The residue that stands out at this site is an aspartate on one of the target's helices, where an arginine, a tyrosine and an isoleucine from separate strands of the binder converge. The target is a PPC domain-containing protein from Desulfurococcales, possibly just one domain of it, and the binder is a 76-residue minibinder. Every structure and binding outcome here is computed by a prediction model rather than measured.

Target sequence: MSAYAVKGVYPVRLERNSLVPDAIATAVLERGLRGGLVLAIGGLKHAELGVYDRGAGRYVVQTLDAAADETLEVAPMLGNYLVTSSGHVSVHLHVNLAWRRGSAAGHLVSGLVDPFLEVFLVEVGDVVREVFFHRDV

Starting binder: MRFRRDDTGGKRFYYLVSDNFETGEDAPSSILPFKNAREAAEYLREHYSEEEIREIFRNSGIDYEEFLEAPDVREL

In silico complex, binder last:
């Protein structure tokens, strides 16, 4: 049994209209990061969530758009990243979203930031790829 | 597969993104960011035929002919 050290914590502010998970991949590579945790709070104006649909017997995408006077409050976004042996950034995010009259949670397929997203990247290293080897494609 | 563009923060990034949600499976996104159009063009030409590239752009909503006229792509 091994414990792995945190190599650094990198705060990242994603601006309005940033794409997620895409911008997280850029942030990872710009900082030379290899694998770690994603923690974030903030807002999205558009989200596509993967959720299980028992009637369909499979995962489907639920699309959410914030009303003009609201945001989809991200509380929280949790996930991880790793850099594959082929150089791809594999990003896996789940979110809990809340707004005035509702909430939704699931796998974040796509999101559009508004007004911003406050992200911490918690770097551990290539061991993340080694442990989550099914994602090294 | 999705090809996307992001202009936020005064920088233009391109992204090639794959996931399995189109097939009904829950899988993480696999992302290749490119810091400019030249890097994206070089990667696409190395890995895909012209016909495949045109299809990627058709599905992206990014104008392929406009992309080819970018100064750093036009030089390739």
């Amino acid at each position: 049994m091994s414990a792995y050290a945190v190599k650094g914590v990198y705060p990242v502010r994603l601006e309005r209209n940033s794409l997620v998970p895409d911008a997280i991949a850029t942030a990872v590579l710009e900082r030379g990061l290899r694998g770690g945790l994603v923690l974030a709070i903030g807002g999205l104006k558009h989200a596509e969530l993967g959720v299980y649909d028992r009637g369909a017997g499979r995962y489907v995408v639920q699309t959410l758009d914030a009303a003009a006077d609201e945001t989809l409050e991200v509380a929280p976004m949790l996930g991880n990243y790793l850099v594959t042996s082929s150089g791809h950034v594999s990003v896996h995010l789940h979110v809990n979203l809340a707004w005035r009259r509702g909430s939704a949670a699931g796998h974040l397929v796509s999101g559009l930031v508004d007004p911003f997203l406050e992200v911490f990247l918690v770097e551990v290293g290539d061991v993340v790829r080694e442990v989550f080897f099914h994602r090294d494609v | 597969m999705r090809f996307r563009r992001d202009d936020t923060g005064g920088k233009r990034f391109y992204y090639l993104v794959s996931d399995n949600f189109e097939t009904g499976e829950d899988a993480p996104s696999s992302i290749l960011p490119f810091k400019n159009a030249r890097e994206a063009a070089e990667y696409l030409r190395e890995h895909y035929s012209e016909e495949e590239i045109r299809e990627i752009f058709r599905n992206s909503g990014i104008d392929y002919e406009e992309f080819l006229e970018a100064p750093d792509v036009r030089e390739l």

That aspartate is target Asp22, and it forms a salt bridge with binder Arg4. The binder's first strand runs past target Asn17, Ser18 and Leu19, its second faces the helix, and its third pairs with the target backbone at Val89 and Val91. The loop before that third strand lies near target Tyr59, His92, His107 and Arg135. All substitutions are in the binder, and each trial builds on the running best, which changes only when a variant beats it.

## Trial 1: P28R and L32V

The binder is changed by P28R and L32V, and predicted binding suffers. Loop residue Pro28 rests against target His92 and Arg135, whereas arginine touches only Arg135, bringing like charges together. On the third strand, Val32 keeps the leucine's contact with target His88. Charge repulsion is a plausible cause, but the two substitutions cannot be separated here.

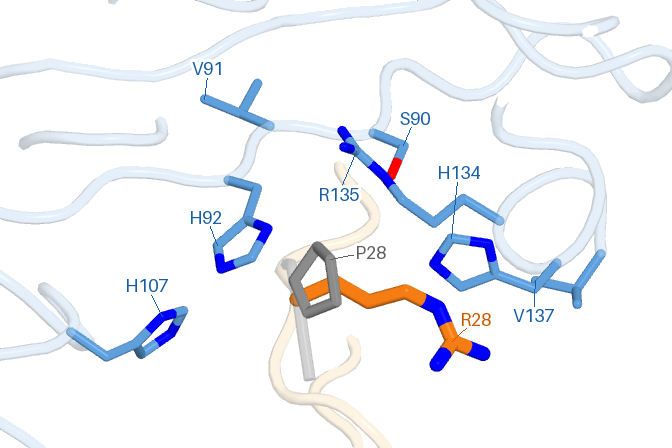
P28R near target His92, His107 and Arg135, with the old side chain in gray, the new one in orange and target residues in blue. Only one of the repeated predictions is pictured each time, with dashes for its possible hydrogen bonds; the text counts only contacts that most of the models share.

## Trial 2: Y15R

Carrying Y15R, the binder is predicted to bind less well than the running best. Tyr15, on the second strand, lies against target Asp22 and hydrogen bonds to Thr26. Arginine does both and also bonds to the Asp22 backbone, although binder Arg4 loses touch with target Leu19. Polar contacts apparently cannot make up for a flat, rigid ring here.

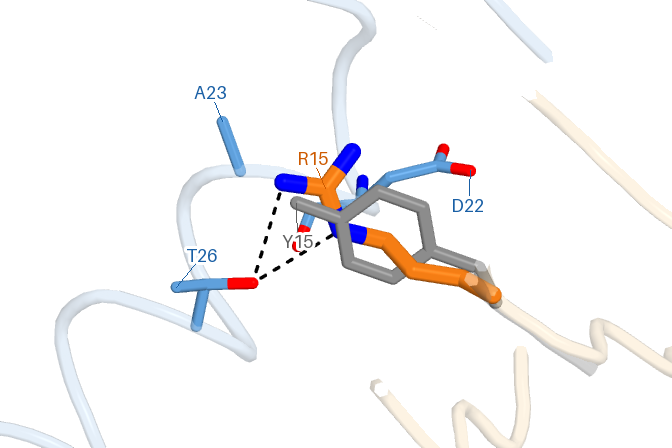
Y15R beside target Asp22, Ala23 and Thr26.

## Trial 3: T8S

T8S versus the running best comes out better in the prediction, and it is carried forward. Both side chains at this first-strand position touch target Asn17 and hydrogen bond to Ser18. Further away, binder Arg2 gains a bond to the backbone of target Val109. Dropping a methyl group may let the strand settle more comfortably, though the local contacts show no difference.

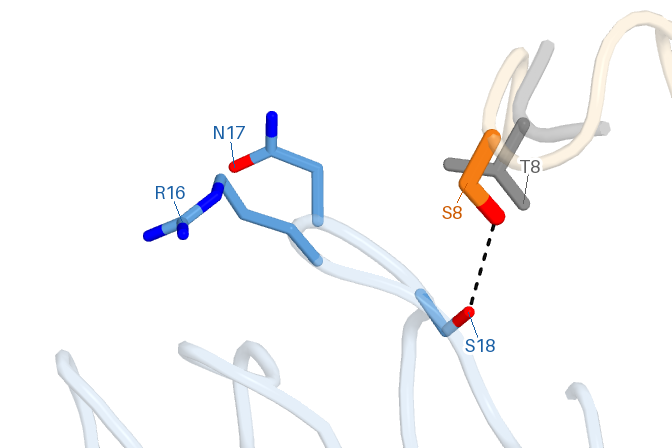
T8S beside target Arg16, Asn17 and Ser18.

## Trial 4: S8Y

The substitution is S8Y, and what follows is a large loss in predicted binding. The serine's contacts with target Asn17 and Ser18 disappear. Tyrosine ends up in a different place, against target Leu14, Thr26, Ala27 and Glu30, with a hydrogen bond to Arg31. The ring probably cannot be accommodated where serine sits, so its new contacts signal a displaced pose.

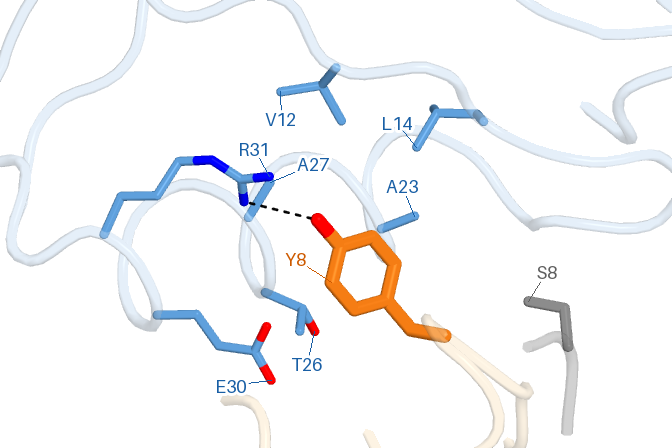
S8Y near target Leu14, Thr26, Glu30 and Arg31, with the two binders superimposed.

## Trial 5: L32F

With L32F, the binder falls far behind the running best in predicted binding. Leucine and phenylalanine both lean on target His88, so the contacts don't explain the drop. One possibility is that the larger ring fits poorly so close to the paired strands.

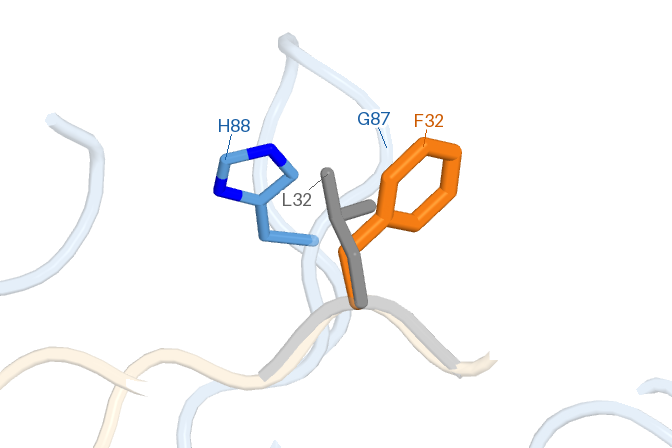
L32F beside target Gly87 and His88.

## Trial 6: S8T and D26S

Set against the running best, S8T with D26S is predicted to be worse. Thr8 only grazes target Ser18, and binder Arg2 loses its bond to target Val109. In the loop, Ser26 retains the aspartate's contact with target Tyr59 and its hydrogen bond to His107, but no longer nestles against that histidine. Since S8T undoes the gain from trial 3, the cost of D26S itself is unclear.

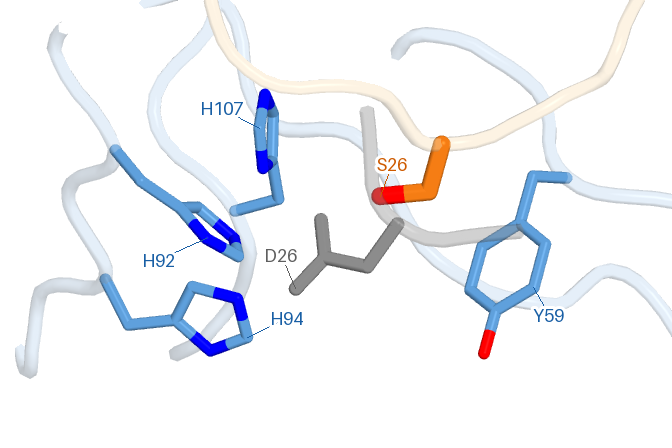
D26S near target Tyr59, His92, His94 and His107.

## Trial 7: P28S

The binder is changed by P28S, with essentially no net effect on predicted binding, so proline stays. Serine touches target His92 and Arg135 just as proline does, while binder Asp26 loses its hydrogen bond to target His107. The loop does not seem to depend on proline's rigidity.

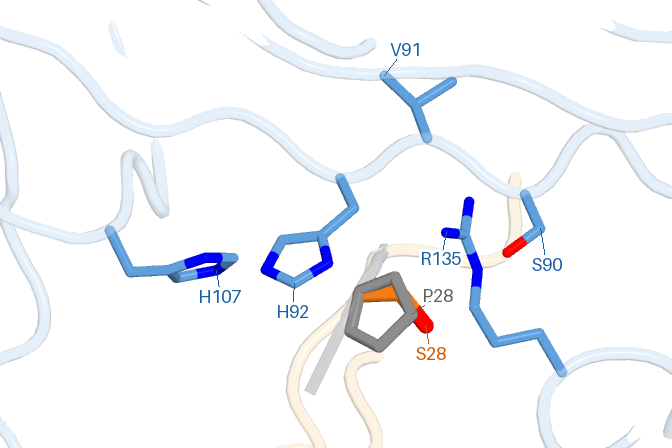
P28S near target His92, His107 and Arg135.

## Trial 8: P28G

Carrying P28G, the binder improves in predicted binding and becomes the running best. Glycine gives up proline's contacts with target His92 and Arg135 and merely brushes Val91, His92 and His107. However, the backbone of neighboring binder Ala27 now hydrogen bonds to target Arg135. The likely benefit is the room and flexibility for the loop's main chain to reach the target.

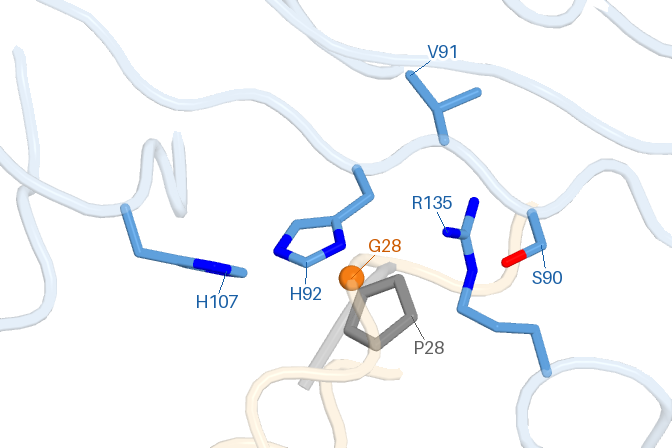
P28G near target Val91, His92, His107 and Arg135.

## Trial 9: F13Q

F13Q versus the running best is about even in the prediction and is not adopted here. Phe13, on the second strand, rests on target Thr26, which glutamine hardly reaches. That ring contact appears to contribute little.

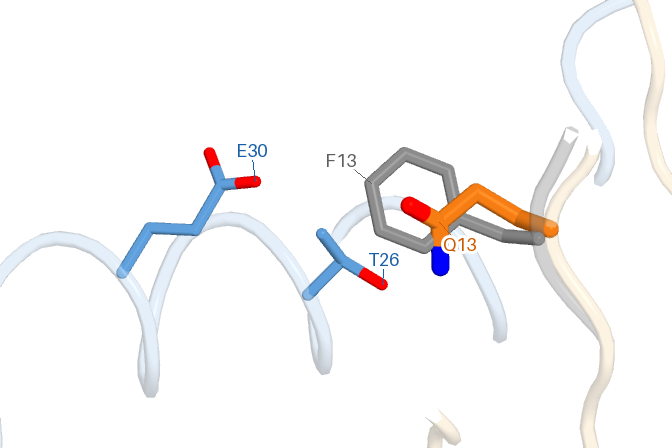
F13Q near target Thr26 and Glu30.

## Trial 10: Y15F

The substitution is Y15F, and predicted binding holds roughly steady, so tyrosine stays. Phenylalanine still covers target Asp22 but cannot hydrogen bond to Thr26. Binder Asp19 gains contact with target His107 and Val109, while binder Ile31 loses contact with target Asp22. Read alongside Y15R, this suggests that the ring matters more than the hydroxyl.

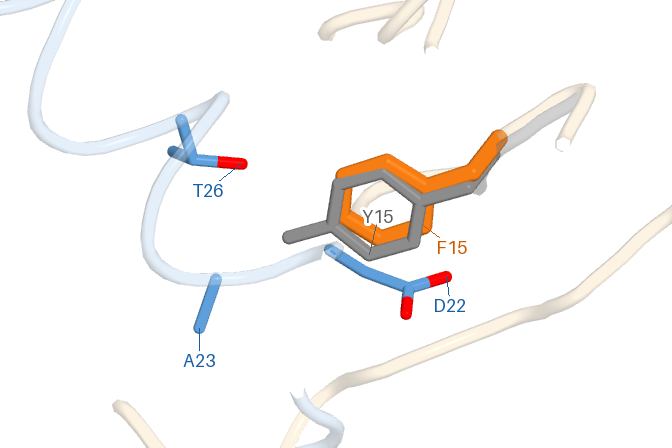
Y15F beside target Asp22, Ala23 and Thr26.

## Trial 11: R4K and F13L

With R4K and F13L, the binder is expected to bind more weakly than the running best. Lysine preserves the arginine's salt bridge to target Asp22, hydrogen bond to Ser110 and contact with Leu19. Leu13 has no consistent partner on the target. Because position 13 tolerates glutamine, I suspect the loss of arginine's broad guanidinium group, but neither substitution is tested alone.

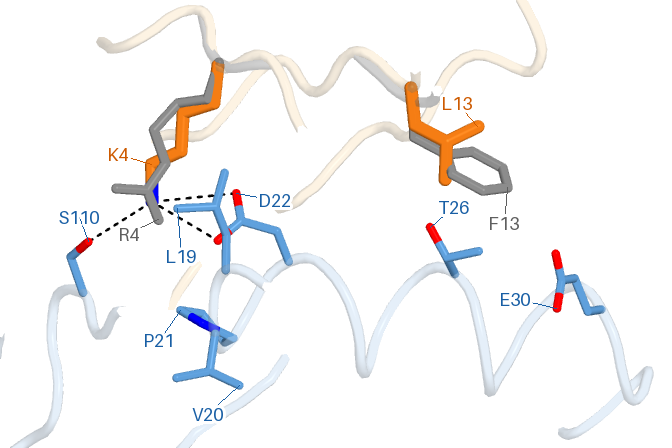
R4K and F13L near target Leu19, Asp22, Thr26 and Ser110.

## Trial 12: F13P and G24I

Compared with the running best, F13P with G24I is modelled as worse. Pro13 loses the contact with target Thr26, while Ile24 reaches target Tyr52 from a loop position where glycine only skims Tyr59. Binder Lys11 and Arg12 move onto the target helix, but binder Ser8 lets go of target Asn17 and Ser18, and binder Tyr15 loses its bond to target Thr26. Proline may distort the second strand, though replacing the loop glycine could also contribute.

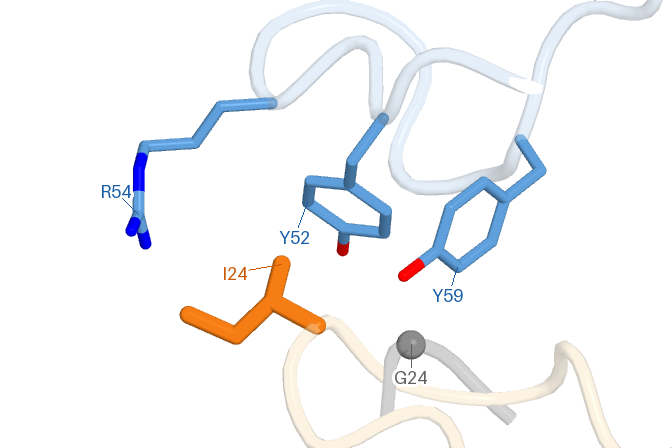
G24I near target Tyr52, Arg54 and Tyr59.

## Trial 13: V17P and L32F

The binder is changed by V17P and L32F, and predicted binding is severely impaired. Beforehand, Val17 on the second strand is marginally in contact with target Asp22, and Leu32 sits on target His88. The variant cannot be placed reliably, so there are no new contacts to interpret. L32F is already very costly alone, which leaves the proline's share unknown.

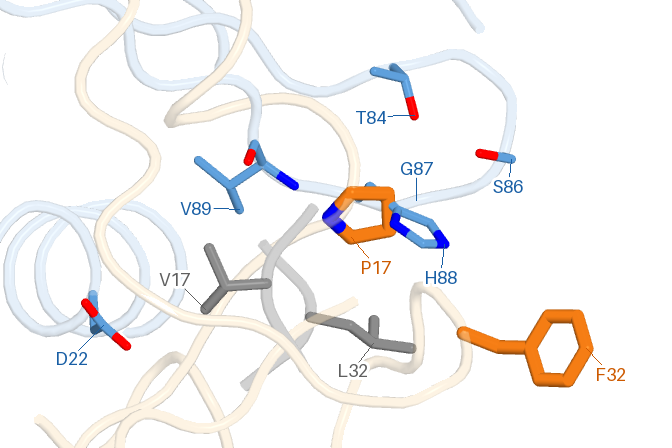
V17P and L32F overlaid near target Asp22, His88 and Val89.

## Trial 14: S29P

Carrying S29P, the binder is far weaker than the running best in the prediction. Ser29 pairs backbone to backbone with target Val91. Proline keeps a backbone bond there and adds contact with target Pro21, but binder Ala27 loses its bond to target Arg135. Proline lacks an amide hydrogen and restricts the backbone, so it plausibly strains the junction between loop and strand.

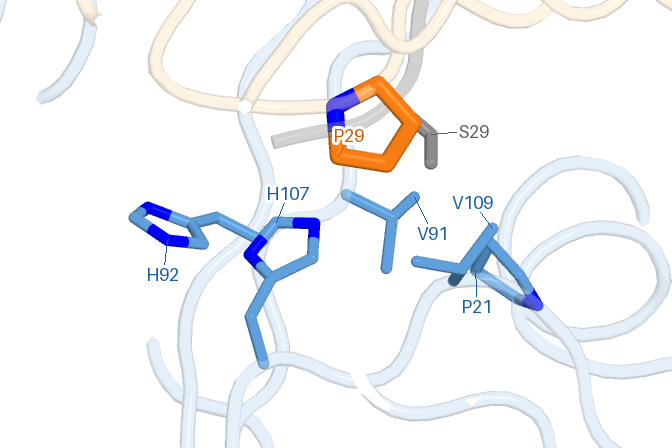
S29P near target Pro21, Val91 and His92.

## Trial 15: Y15M

Y15M versus the running best is predicted to be much worse. Methionine touches target Asp22 but makes no bond to Thr26, and the first strand rearranges. Binder Arg2 switches from target Glu48 to Asp22, binder Arg4 releases target Ser110, and binder Asp6 leaves the backbone of target Leu19 for Thr26. Phenylalanine manages without the hydroxyl, so the missing ring is the likelier cause.

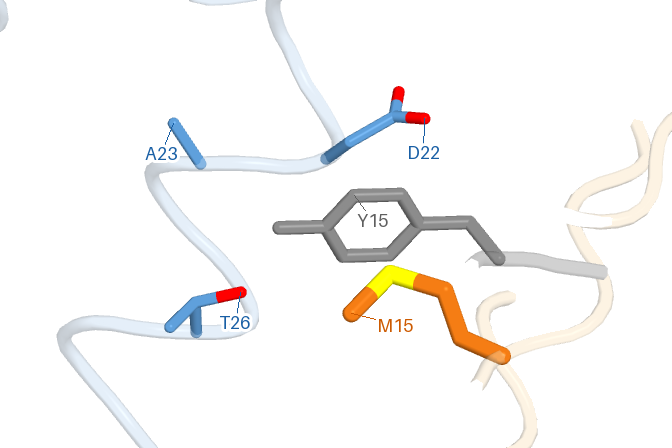
Y15M beside target Asp22, Ala23 and Thr26.

## Trial 16: G28R

The substitution is G28R, and a steep decline in predicted binding follows. Where glycine leaves space, arginine presses against target His92 and Arg135, placing positive charge beside positive charge. Binder Ala27 gains backbone bonds to target His92 and His107, but binder Asp26 loses its bond to target His92 and binder Arg2 its salt bridge to target Glu48. Bulk and repulsion probably both count, consistent with trial 1.

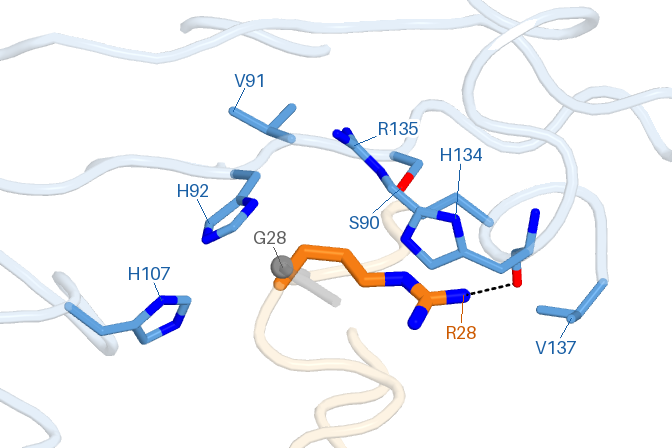
G28R near target His92, His107 and Arg135.

## Trial 17: A27V

With A27V, the binder is about level with the running best in predicted binding, and alanine stays. The backbone bond to target Arg135 gives way to glancing contacts with Ser90, His92, His134 and Arg135. That bond therefore seems dispensable, and may be only part of why Gly28 helps.

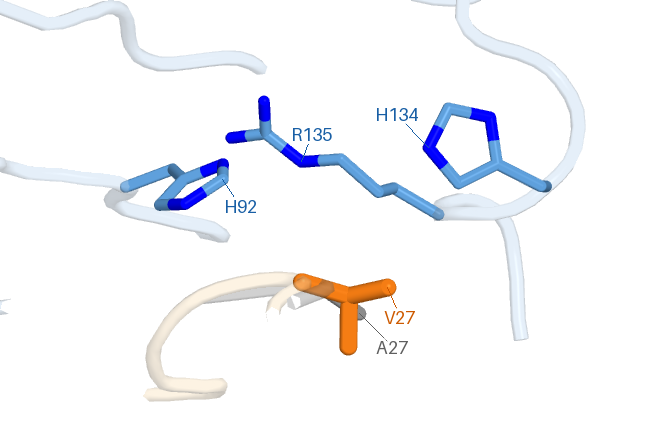
A27V near target His92, His134 and Arg135.

## Trial 18: Y15Q and I31V

Against the running best, Y15Q with I31V is far worse in the prediction. Tyr15 normally covers target Asp22, while Ile31 fits among target Pro21, Asp22, Ala25 and Val91 and pairs with the Val89 backbone. The variant yields no trustworthy binding arrangement. Losing the ring fits the earlier results at position 15, so the effect of shortening Ile31 remains unresolved.

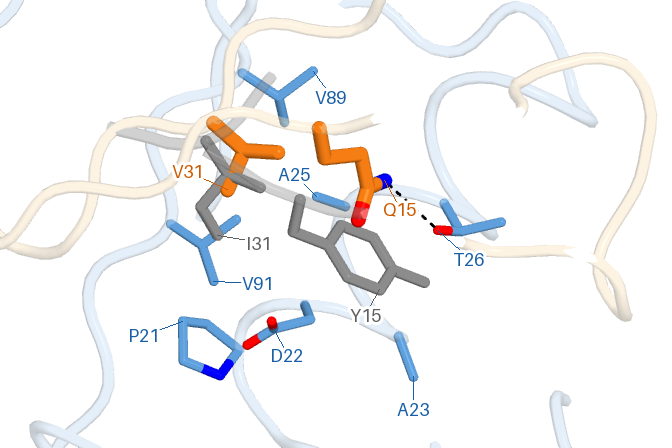
Y15Q and I31V near target Pro21, Asp22, Ala25, Thr26 and Val91.

## Trial 19: D6Q and F13Q

The binder is changed by D6Q and F13Q. Predicted binding improves, and both are carried forward. On the first strand, Gln6 keeps the aspartate's contacts with target Ser18 and Leu19, including the hydrogen bond to the Leu19 backbone. Gln13 barely reaches target Thr26, and binder Ser8 gains a bond to the backbone of target Arg16. F13Q alone is neutral in trial 9, which points to D6Q or to the combination. A longer, uncharged side chain may suit a spot so near target Asp22.

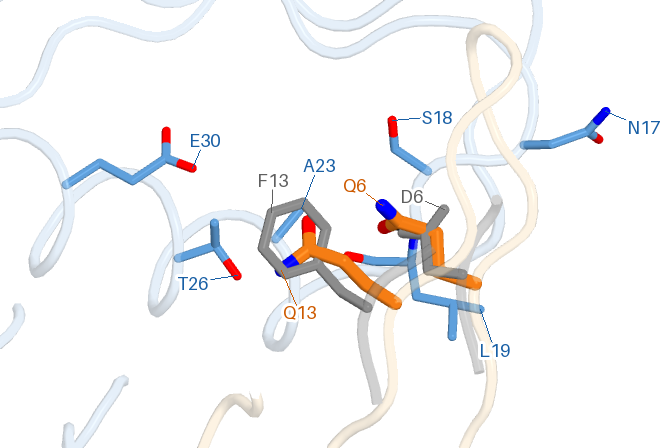
D6Q and F13Q near target Ser18, Leu19 and Thr26.

## What this target wants

The best design overall carries D6Q, T8S, F13Q and P28G. It is predicted to bind far better than the starting binder, with a confidently modelled interface.

Final binder: MRFRRQDSGGKRQYYLVSDNFETGEDAGSSILPFKNAREAAEYLREHYSEEEIREIFRNSGIDYEEFLEAPDVREL

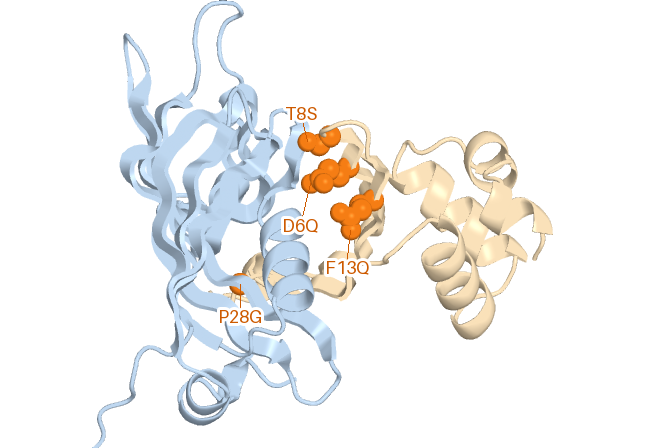
The final complex, with the target in pale blue, the binder in pale orange and the side chains that differ from the start as orange spheres.

Around target Asp22, the predictions favor an aromatic ring at binder position 15, either tyrosine or phenylalanine. Arg4 supplies the salt bridge and Ile31 the hydrophobic contact, and both are sensible to keep, although neither is varied alone. Along target Arg16 to Leu19, the preference is for a small serine at binder position 8 and probably glutamine at 6, while position 13 does not need its ring.

On the other side, the modelled interface rests on binder residues 29 and 31 pairing with target Val91 and Val89, with binder Leu32 against target His88. In the binder's loop, Phe21 lies on target Tyr59, Asp26 bonds to target His92, His94 and His107, and glycine is the best residue tried at 28.

The predictions argue against a bulky ring at binder position 8 or 32, a flexible nonaromatic side chain at 15, proline at 29, and arginine at 28 beside target Arg135.